# Side-chain changes in an antibody Fv against a DUF2442 protein

The target is a DUF2442 domain-containing protein from the Bacteroidota/Chlorobiota group.

Target sequence: MSKLLNTEITIVKYKIVPSKFGGNRLDLQIKLNGELRVTWTSSEVLIGMIKDIPAEGFPFSTIIKKVNDQHYEFT

Starting Fv, numbered sequentially along each chain: VH: QVQLQESGPGLVEPSGTLSLTCAVSGGSSFSKSIWTWVRQTPGTGLEWIGEIIYSRLTYYNPSLKSRVTISVDKSKNQFSLKLSSVIAADTAAYYCARDEYKEDEVYYWGQGTLVTVSS VL: DIQMTQSPSSLSASVGDRVSITCRASQNIYDFLNWYQQKPGKAPKLLINAASRLQSGVPSRVSGSGSGTDFTLTISSLQSEDFATYYCQQEYNDPVTFGQGTKVEIK

The two are predicted to dock like this:
Amino acid sequence: MSKLLNTEITIVKYKIVPSKFGGNRLDLQIKLNGELRVTWTSSEVLIGMIKDIPAEGFPFSTIIKKVNDQHYEFT
Amino acid sequence: QVQLQESGPGLVEPSGTLSLTCAVSGGSSFSKSIWTWVRQTPGTGLEWIGEIIYSRLTYYNPSLKSRVTISVDKSKNQFSLKLSSVIAADTAAYYCARDEYKEDEVYYWGQGTLVTVSS
Amino acid sequence: DIQMTQSPSSLSASVGDRVSITCRASQNIYDFLNWYQQKPGKAPKLLINAASRLQSGVPSRVSGSGSGTDFTLTISSLQSEDFATYYCQQEYNDPVTFGQGTKVEIK
């Protein structure tokens, strides 16, 4: 995930995967430079934001920003 | 619980079109789901055919891409598969499935349906 | 396409045995690897997601390990309900691809 910060990507789909130690993982299928690939994050903020995006909001392009040491956002 | 059931003709003539429908029941969000078709033969095993994401974006297996269409009918909570120009090698068990997009949902598969391409 | 190769193709075992099935990807898929169990006449059932994450309702005797290209499914003490065919599946890149299967039979 950290290598994708401040880079425009297209989010195609997502999956939320339960962790055996609590918390969740967000798996993202992204398009970057014309290629589809998968990445993941455990950011609770990004998980919350992506759950609220309706079906017609996908796919979407975004730049993921680190807002502060505790916070990432889609822009 | 989400339930999926495949339906369609079990026998298709060579060069014809295989057409299947998957009826979805018990779910909450048909339009924000990933709907998938997979097929299986004893010889080739499991093969992913393609998916439709959030009723909008389709991705197909390149091996089938020129012959396959996946679409949805939101009003009936159904999605479908069409495979054109079928050959004997397209004889398989066809499964529809839902990919998870929420943390508490799992893959849901239909029971599968056998489609035979007559010789 | 990412080729998934399982080993062995089949094995015979007794109740109580420890069995292991391996799956090798033709390129790095990180941990984007699932394991399925399939019984005759039934659809595959997801057991493990993300290489090692056990699905709800799957007994703790089933475990998964590995990352990158080499993955293992282990059943620590085989039970009668574990006789089935097992498939690995990568979801790192489209097209999604499956291993050829491993049949676990009663000895």

All structures and binding effects described here are computed predictions rather than measurements.

Mutant 1. Phenylalanine in place of VH Leu57, tyrosine in place of VL Phe32 and serine in place of VL Asn49 enter together. Phe32 packs against target Asp27, Val38, Thr39 and Trp40, while Leu57 and Asn49 graze target Val12 and Val17, respectively. Compared with the parent (the best design so far), this binder shows a large loss of predicted affinity. No reliable pose emerges, and no single change can be blamed.

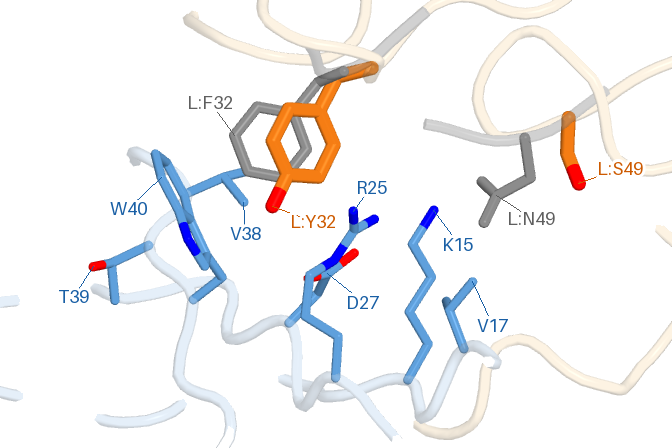
VL Tyr32 and Ser49 near target Val17, Asp27, Val38 and Trp40, with old side chains gray, new ones orange and target residues blue. The close-ups each come from a single predicted structure, whose polar contacts are dashed; the text follows the consensus of the predictions, so the two can differ.

Mutant 2. Asparagine goes in place of VH Asp99, a CDR-H3 residue salt-bridged to target Lys15. The variant is predicted to bind about as well as the parent, which is kept. The neutral amide makes no steady contact, suggesting that this bridge is dispensable, perhaps because VL Glu91 also pairs with that lysine.

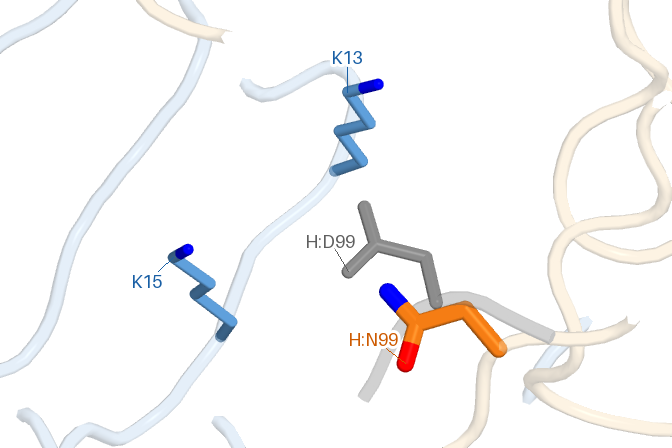
Asparagine in place of VH Asp99, with target Lys13 and Lys15.

Mutant 3. Glutamate in place of VH Asp99 lengthens the acid bridged to target Lys15. Predicted binding is on par with the parent, and the change is not retained. Glu99 only grazes the lysine, again implying little dependence on this bridge.

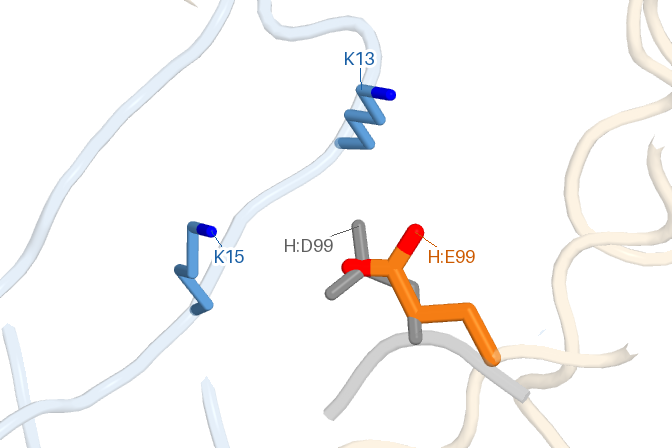
Glutamate in place of VH Asp99, with target Lys13 and Lys15.

Mutant 4. Proline goes in place of VL Asp94, which lightly touches target Gln29 and Leu36 from CDR-L3. With this change the binder is expected to bind better, and it becomes the parent. Proline's contacts are equally light and do not explain the gain. Elsewhere, VL Tyr30 now packs against target Trp40, and VL Arg53 trades a hydrogen bond to the target Val17 backbone for packing against Pro18. Proline may stiffen the loop, or help by removing a charge beside a leucine.

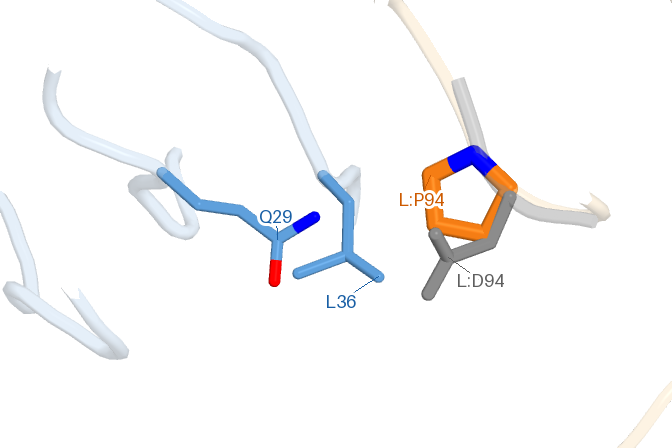
Proline in place of VL Asp94, with target Gln29 and Leu36.

Mutant 5. This combines glutamate in place of VH Asp99, tyrosine in place of VH Glu105 and leucine in place of VL Asn93. Asp99 bridges to target Lys15, Glu105 has no steady contact, and Asn93 brushes target Leu36. The predicted effect on affinity is beneficial, and all three changes pass into the new parent. Tyr105 packs against Lys15 and Leu93 against Leu36, while Glu99 grazes Lys15. Since Glu99 alone made no difference earlier, the added nonpolar packing is the likelier cause, though neither new contact is isolated.

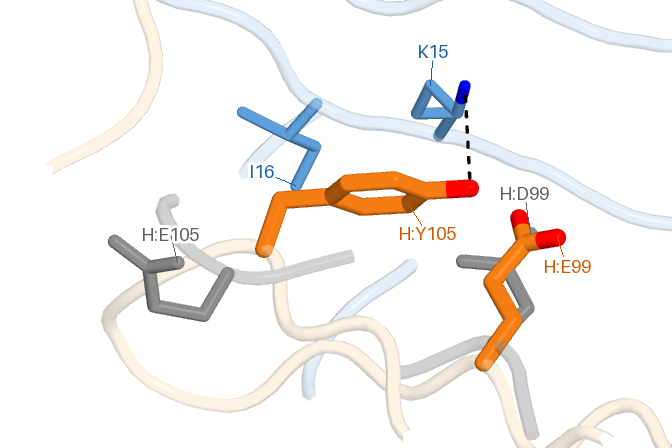
VH Tyr105 and Glu99 with target Lys15 and Ile16, the old binder laid onto the new pose.

Mutant 6. Asparagine goes in place of VH Tyr54, a CDR-H2 residue that packs against target Lys13, Ala55 and Phe58 and hydrogen-bonds to the Tyr14 backbone. Relative to the parent, predicted affinity falls, and tyrosine stays. Asparagine keeps only the Ala55 contact and is probably too short to span this site.

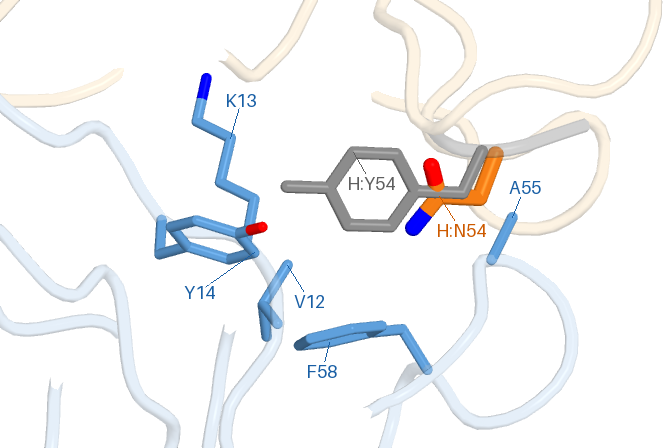
Asparagine in place of VH Tyr54, with target Lys13, Tyr14, Ala55 and Phe58.

Mutant 7. Serine goes in place of VL Asp31, the CDR-L1 salt-bridge partner of target Arg25. The variant is predicted to bind worse and is set aside. Short, uncharged serine scarcely reaches the arginine, so this ion pair appears to matter.

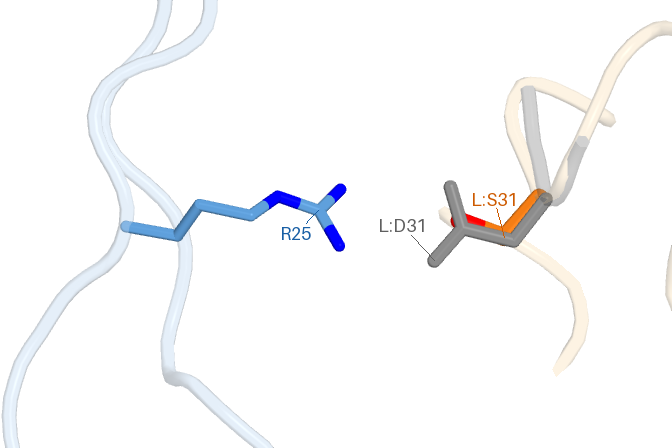
Serine in place of VL Asp31, with target Arg25.

Mutant 8. Arginine goes in place of VH Tyr59, which rests against target Val12 and Leu36. In modelled binding the mutant matches the parent, which stands. Arginine hydrogen-bonds to target Gln29 but sits near the like charge of Lys13. The new bond may offset both the repulsion and the lost packing.

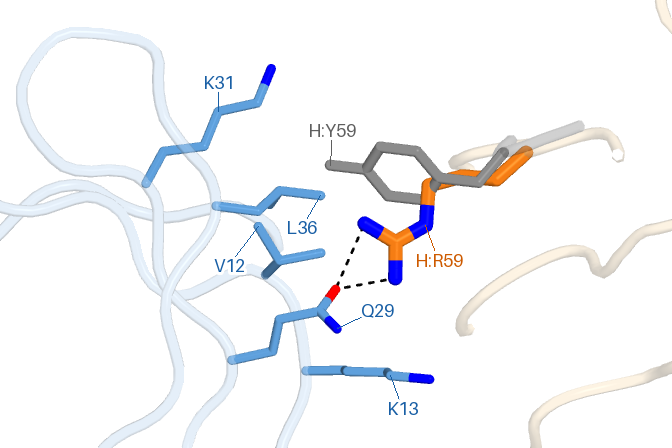
Arginine in place of VH Tyr59, with target Val12, Lys13, Gln29 and Leu36.

Mutant 9. Tryptophan in place of VH Tyr105 enlarges the ring lying against target Lys15. The binder is expected to bind about the same, so tyrosine remains. Tryptophan also reaches target Tyr14, but either ring apparently covers the lysine adequately.

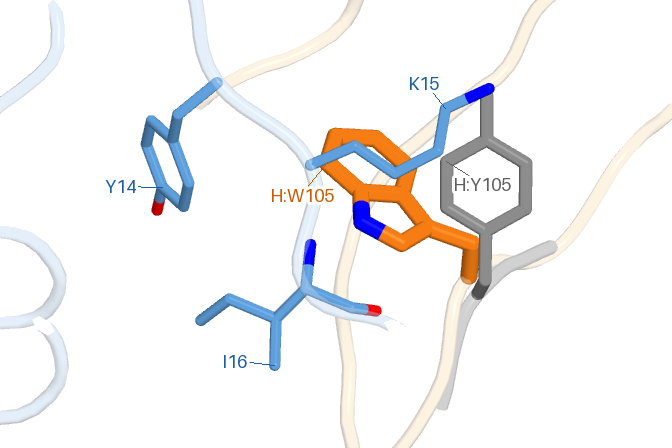
Tryptophan in place of VH Tyr105, with target Tyr14, Lys15 and Ile16.

Mutant 10. Tyrosine goes in place of VH Ile53, which packs against target Lys13. The predicted effect is strongly detrimental, and the change is dropped. No dependable pose is found. The ring may be too bulky here, where the neighbouring VH Glu51 forms a salt bridge with that lysine in the starting design.

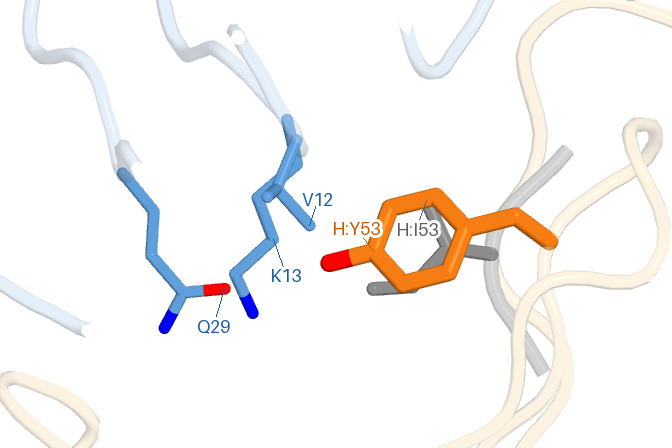
Tyrosine in place of VH Ile53, with target Val12, Lys13 and Gln29.

Mutant 11. Histidine goes in place of VL Phe32, which packs against target Asp27, Val38 and Trp40. Against the parent, this binder gains predicted affinity and takes over as parent. Histidine retains only the Asp27 contact, while VH Tyr105 gains a hydrogen bond to the target Ile16 backbone. A smaller, polar ring may suit the carboxylate better, or let the Fv settle differently.

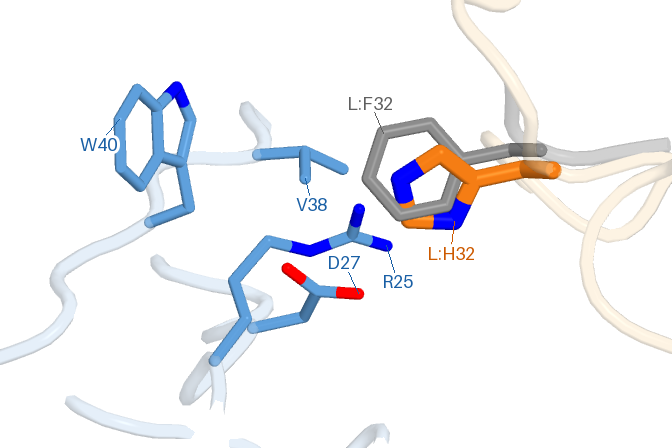
Histidine in place of VL Phe32, with target Arg25, Asp27, Val38 and Trp40.

Mutant 12. Leucine goes in place of VH Tyr54, which now packs against target Lys13, Tyr14, Ala55 and Phe58 and bonds to the Tyr14 backbone. The variant is predicted to bind worse and is discarded. Leucine keeps Ala55 and Phe58 but loses the rest, and VH Tyr101 takes up contact with Tyr14. Hydrophobicity alone seems unable to replace tyrosine's reach and hydrogen bond.

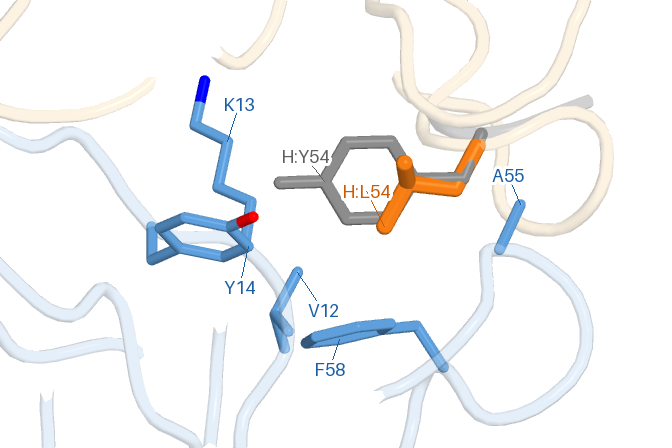
Leucine in place of VH Tyr54, with target Lys13, Tyr14, Ala55 and Phe58.

Mutant 13. The changes, all in VH, are leucine in place of Ile34, serine in place of Ile53 and aspartate in place of Tyr101. Ile53 packs against target Lys13, Ile34 grazes it, and Tyr101 grazes target Lys51. In predicted binding the mutant is far inferior, and the parent stays. There is no trustworthy pose to inspect. Lost packing around Lys13 is a possible cause, but the three effects cannot be separated.

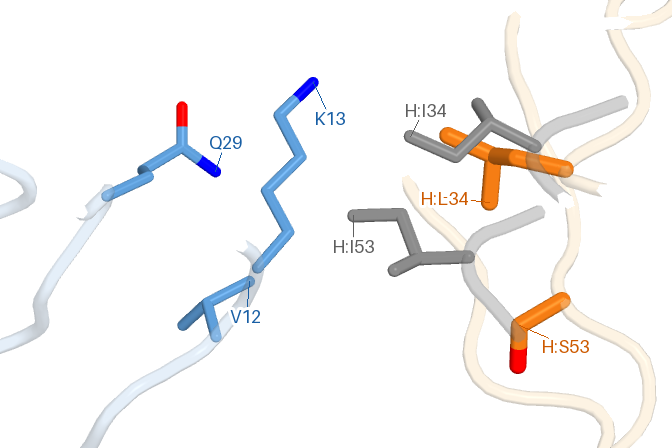
VH Ser53 and Leu34 with target Val12, Lys13 and Gln29, the mutant laid onto the parent's pose.

Mutant 14. Tryptophan goes in place of VL Asn49, a framework residue just touching target Lys15. The binder is expected to bind much as before, and the parent is unchanged. The indole packs against target Lys15, Val17 and Pro18, but VH Tyr59 loses contact with target Val12. A gain on one side may be paid for on the other.

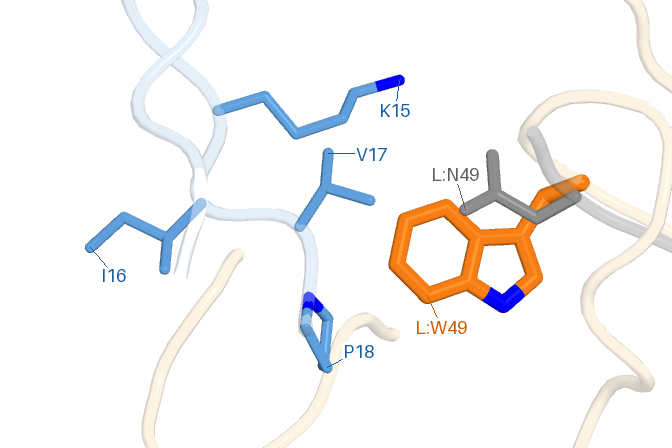
Tryptophan in place of VL Asn49, with target Lys15, Val17 and Pro18.

Mutant 15. Asparagine in place of VH Tyr54 returns in the current parent, where the ring lies among target Lys13, Tyr14, Ala55 and Phe58. The predicted effect is detrimental, so tyrosine is kept. Again only the Ala55 contact survives, and VH Arg56 and Tyr105 lose their hydrogen bonds to the target backbone. New contacts elsewhere, including a salt bridge from VH Glu103 to target Lys51, apparently cannot compensate.

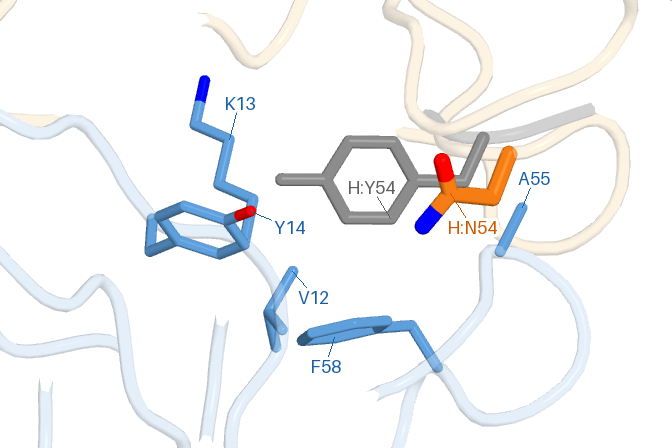
Asparagine in place of VH Tyr54, with target Lys13, Tyr14, Ala55 and Phe58.

Mutant 16. This carries valine in place of VH Tyr107, lysine in place of VL Ala50 and glutamine in place of VL Pro94. Tyr107 hydrogen-bonds to target Lys15, Ala50 brushes target Val17, and Pro94 packs against target Leu36. Compared with the parent, predicted affinity drops sharply, and none is retained. Gln94 keeps the packing and adds a backbone hydrogen bond to Leu36. Val107 makes no steady contact, and Lys50 bridges to target Asp27 but lies near Lys15, while VL His32 loses Asp27. Disturbing the surroundings of Lys15 and Asp27 may contribute, though no change is isolated.

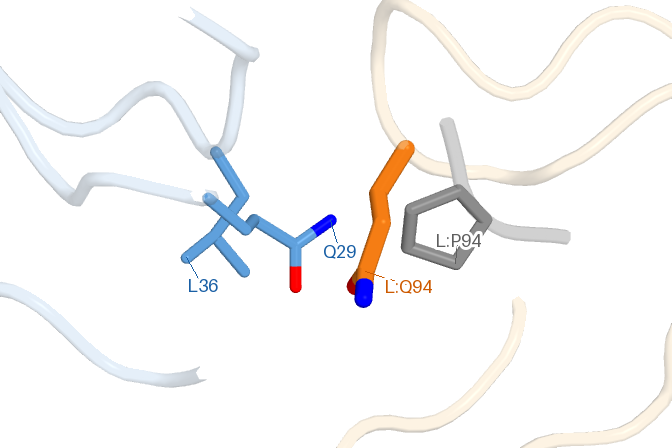
Glutamine in place of VL Pro94, with target Gln29 and Leu36.

Mutant 17. The changes are tyrosine in place of VH Lys32, proline in place of VH Tyr105 and lysine in place of VL Arg53. Lys32, in CDR-H1, packs against target Tyr14, Ala55 and Phe58 and hydrogen-bonds to Tyr14 and the backbone of Ile50, Lys51 and Ile53. Tyr105 lies against target Lys15 and Ile16, bonding to the latter's backbone, and Arg53 rests on target Pro18. The variant is predicted to bind far worse and is set aside. Tyr32 packs nearby and bonds to the target backbone at Ile53 and Ala55, but no longer at Ile50 or Lys51. Pro105 and VL Lys53 hardly touch the target. A lysine amine suits the exposed carbonyls at a helix end, but any of these losses could matter.

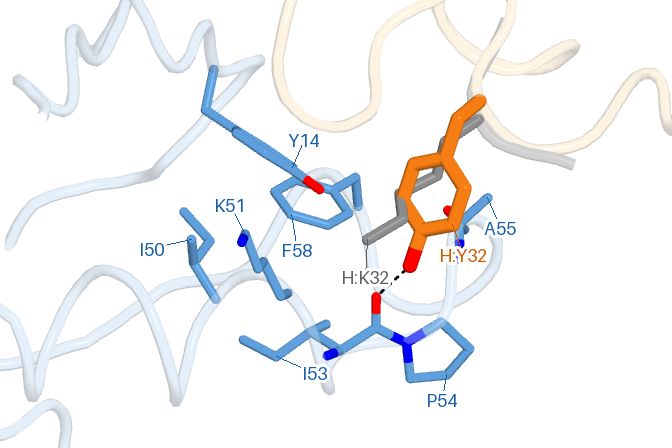
Tyrosine in place of VH Lys32, with target Tyr14, Ile50, Lys51, Ile53 and Ala55.

Mutant 18. Aspartate in place of VL Glu91 shortens an acid salt-bridged to target Lys15. Predicted binding is level with the parent, which is kept. Aspartate only skims the lysine, but its charge remains nearby, which may suffice.

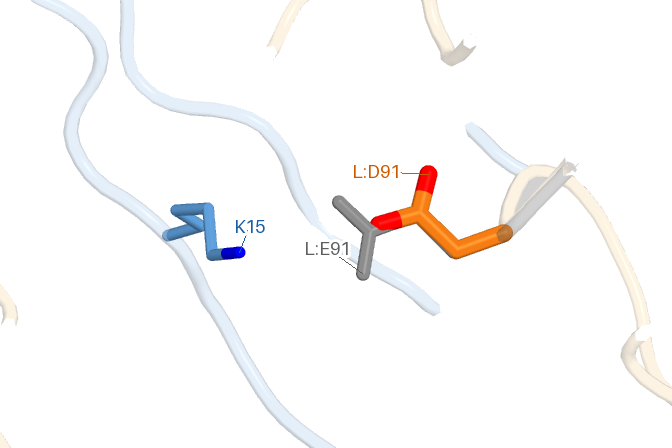
Aspartate in place of VL Glu91, with target Lys15.

The best design overall is mutant 11, carrying VH Glu99 and Tyr105 and VL His32, Leu93 and Pro94. It is predicted to bind far better than the starting Fv, with moderate confidence in the modelled interface.

Final sequence: VH: QVQLQESGPGLVEPSGTLSLTCAVSGGSSFSKSIWTWVRQTPGTGLEWIGEIIYSRLTYYNPSLKSRVTISVDKSKNQFSLKLSSVIAADTAAYYCAREEYKEDYVYYWGQGTLVTVSS VL: DIQMTQSPSSLSASVGDRVSITCRASQNIYDHLNWYQQKPGKAPKLLINAASRLQSGVPSRVSGSGSGTDFTLTISSLQSEDFATYYCQQEYLPPVTFGQGTKVEIK

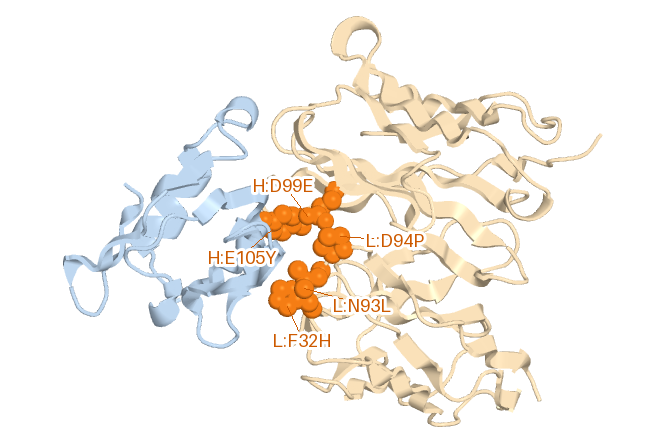
The whole final complex, with the target pale blue, the binder pale orange and side chains that differ from the start as orange spheres.

The predictions favor tyrosine at VH 54, spanning target Lys13, Tyr14, Ala55 and Phe58, and isoleucine at VH 53 against Lys13. They also favor an acid at VL 31 for target Arg25, histidine at VL 32 beside Asp27, and proline at VL 94 by Leu36. Support for an aromatic ring at VH 105, leucine at VL 93 and lysine at VH 32 comes mainly from combined changes and is less certain. The salt bridges from VH 99 and VL 91 to target Lys15 each appear dispensable alone, and extra bulk at VH 105 or VL 49 brings no predicted gain. The predictions argue against shrinking VH Tyr54, placing a large ring at VH 53, or removing the charge that faces target Arg25.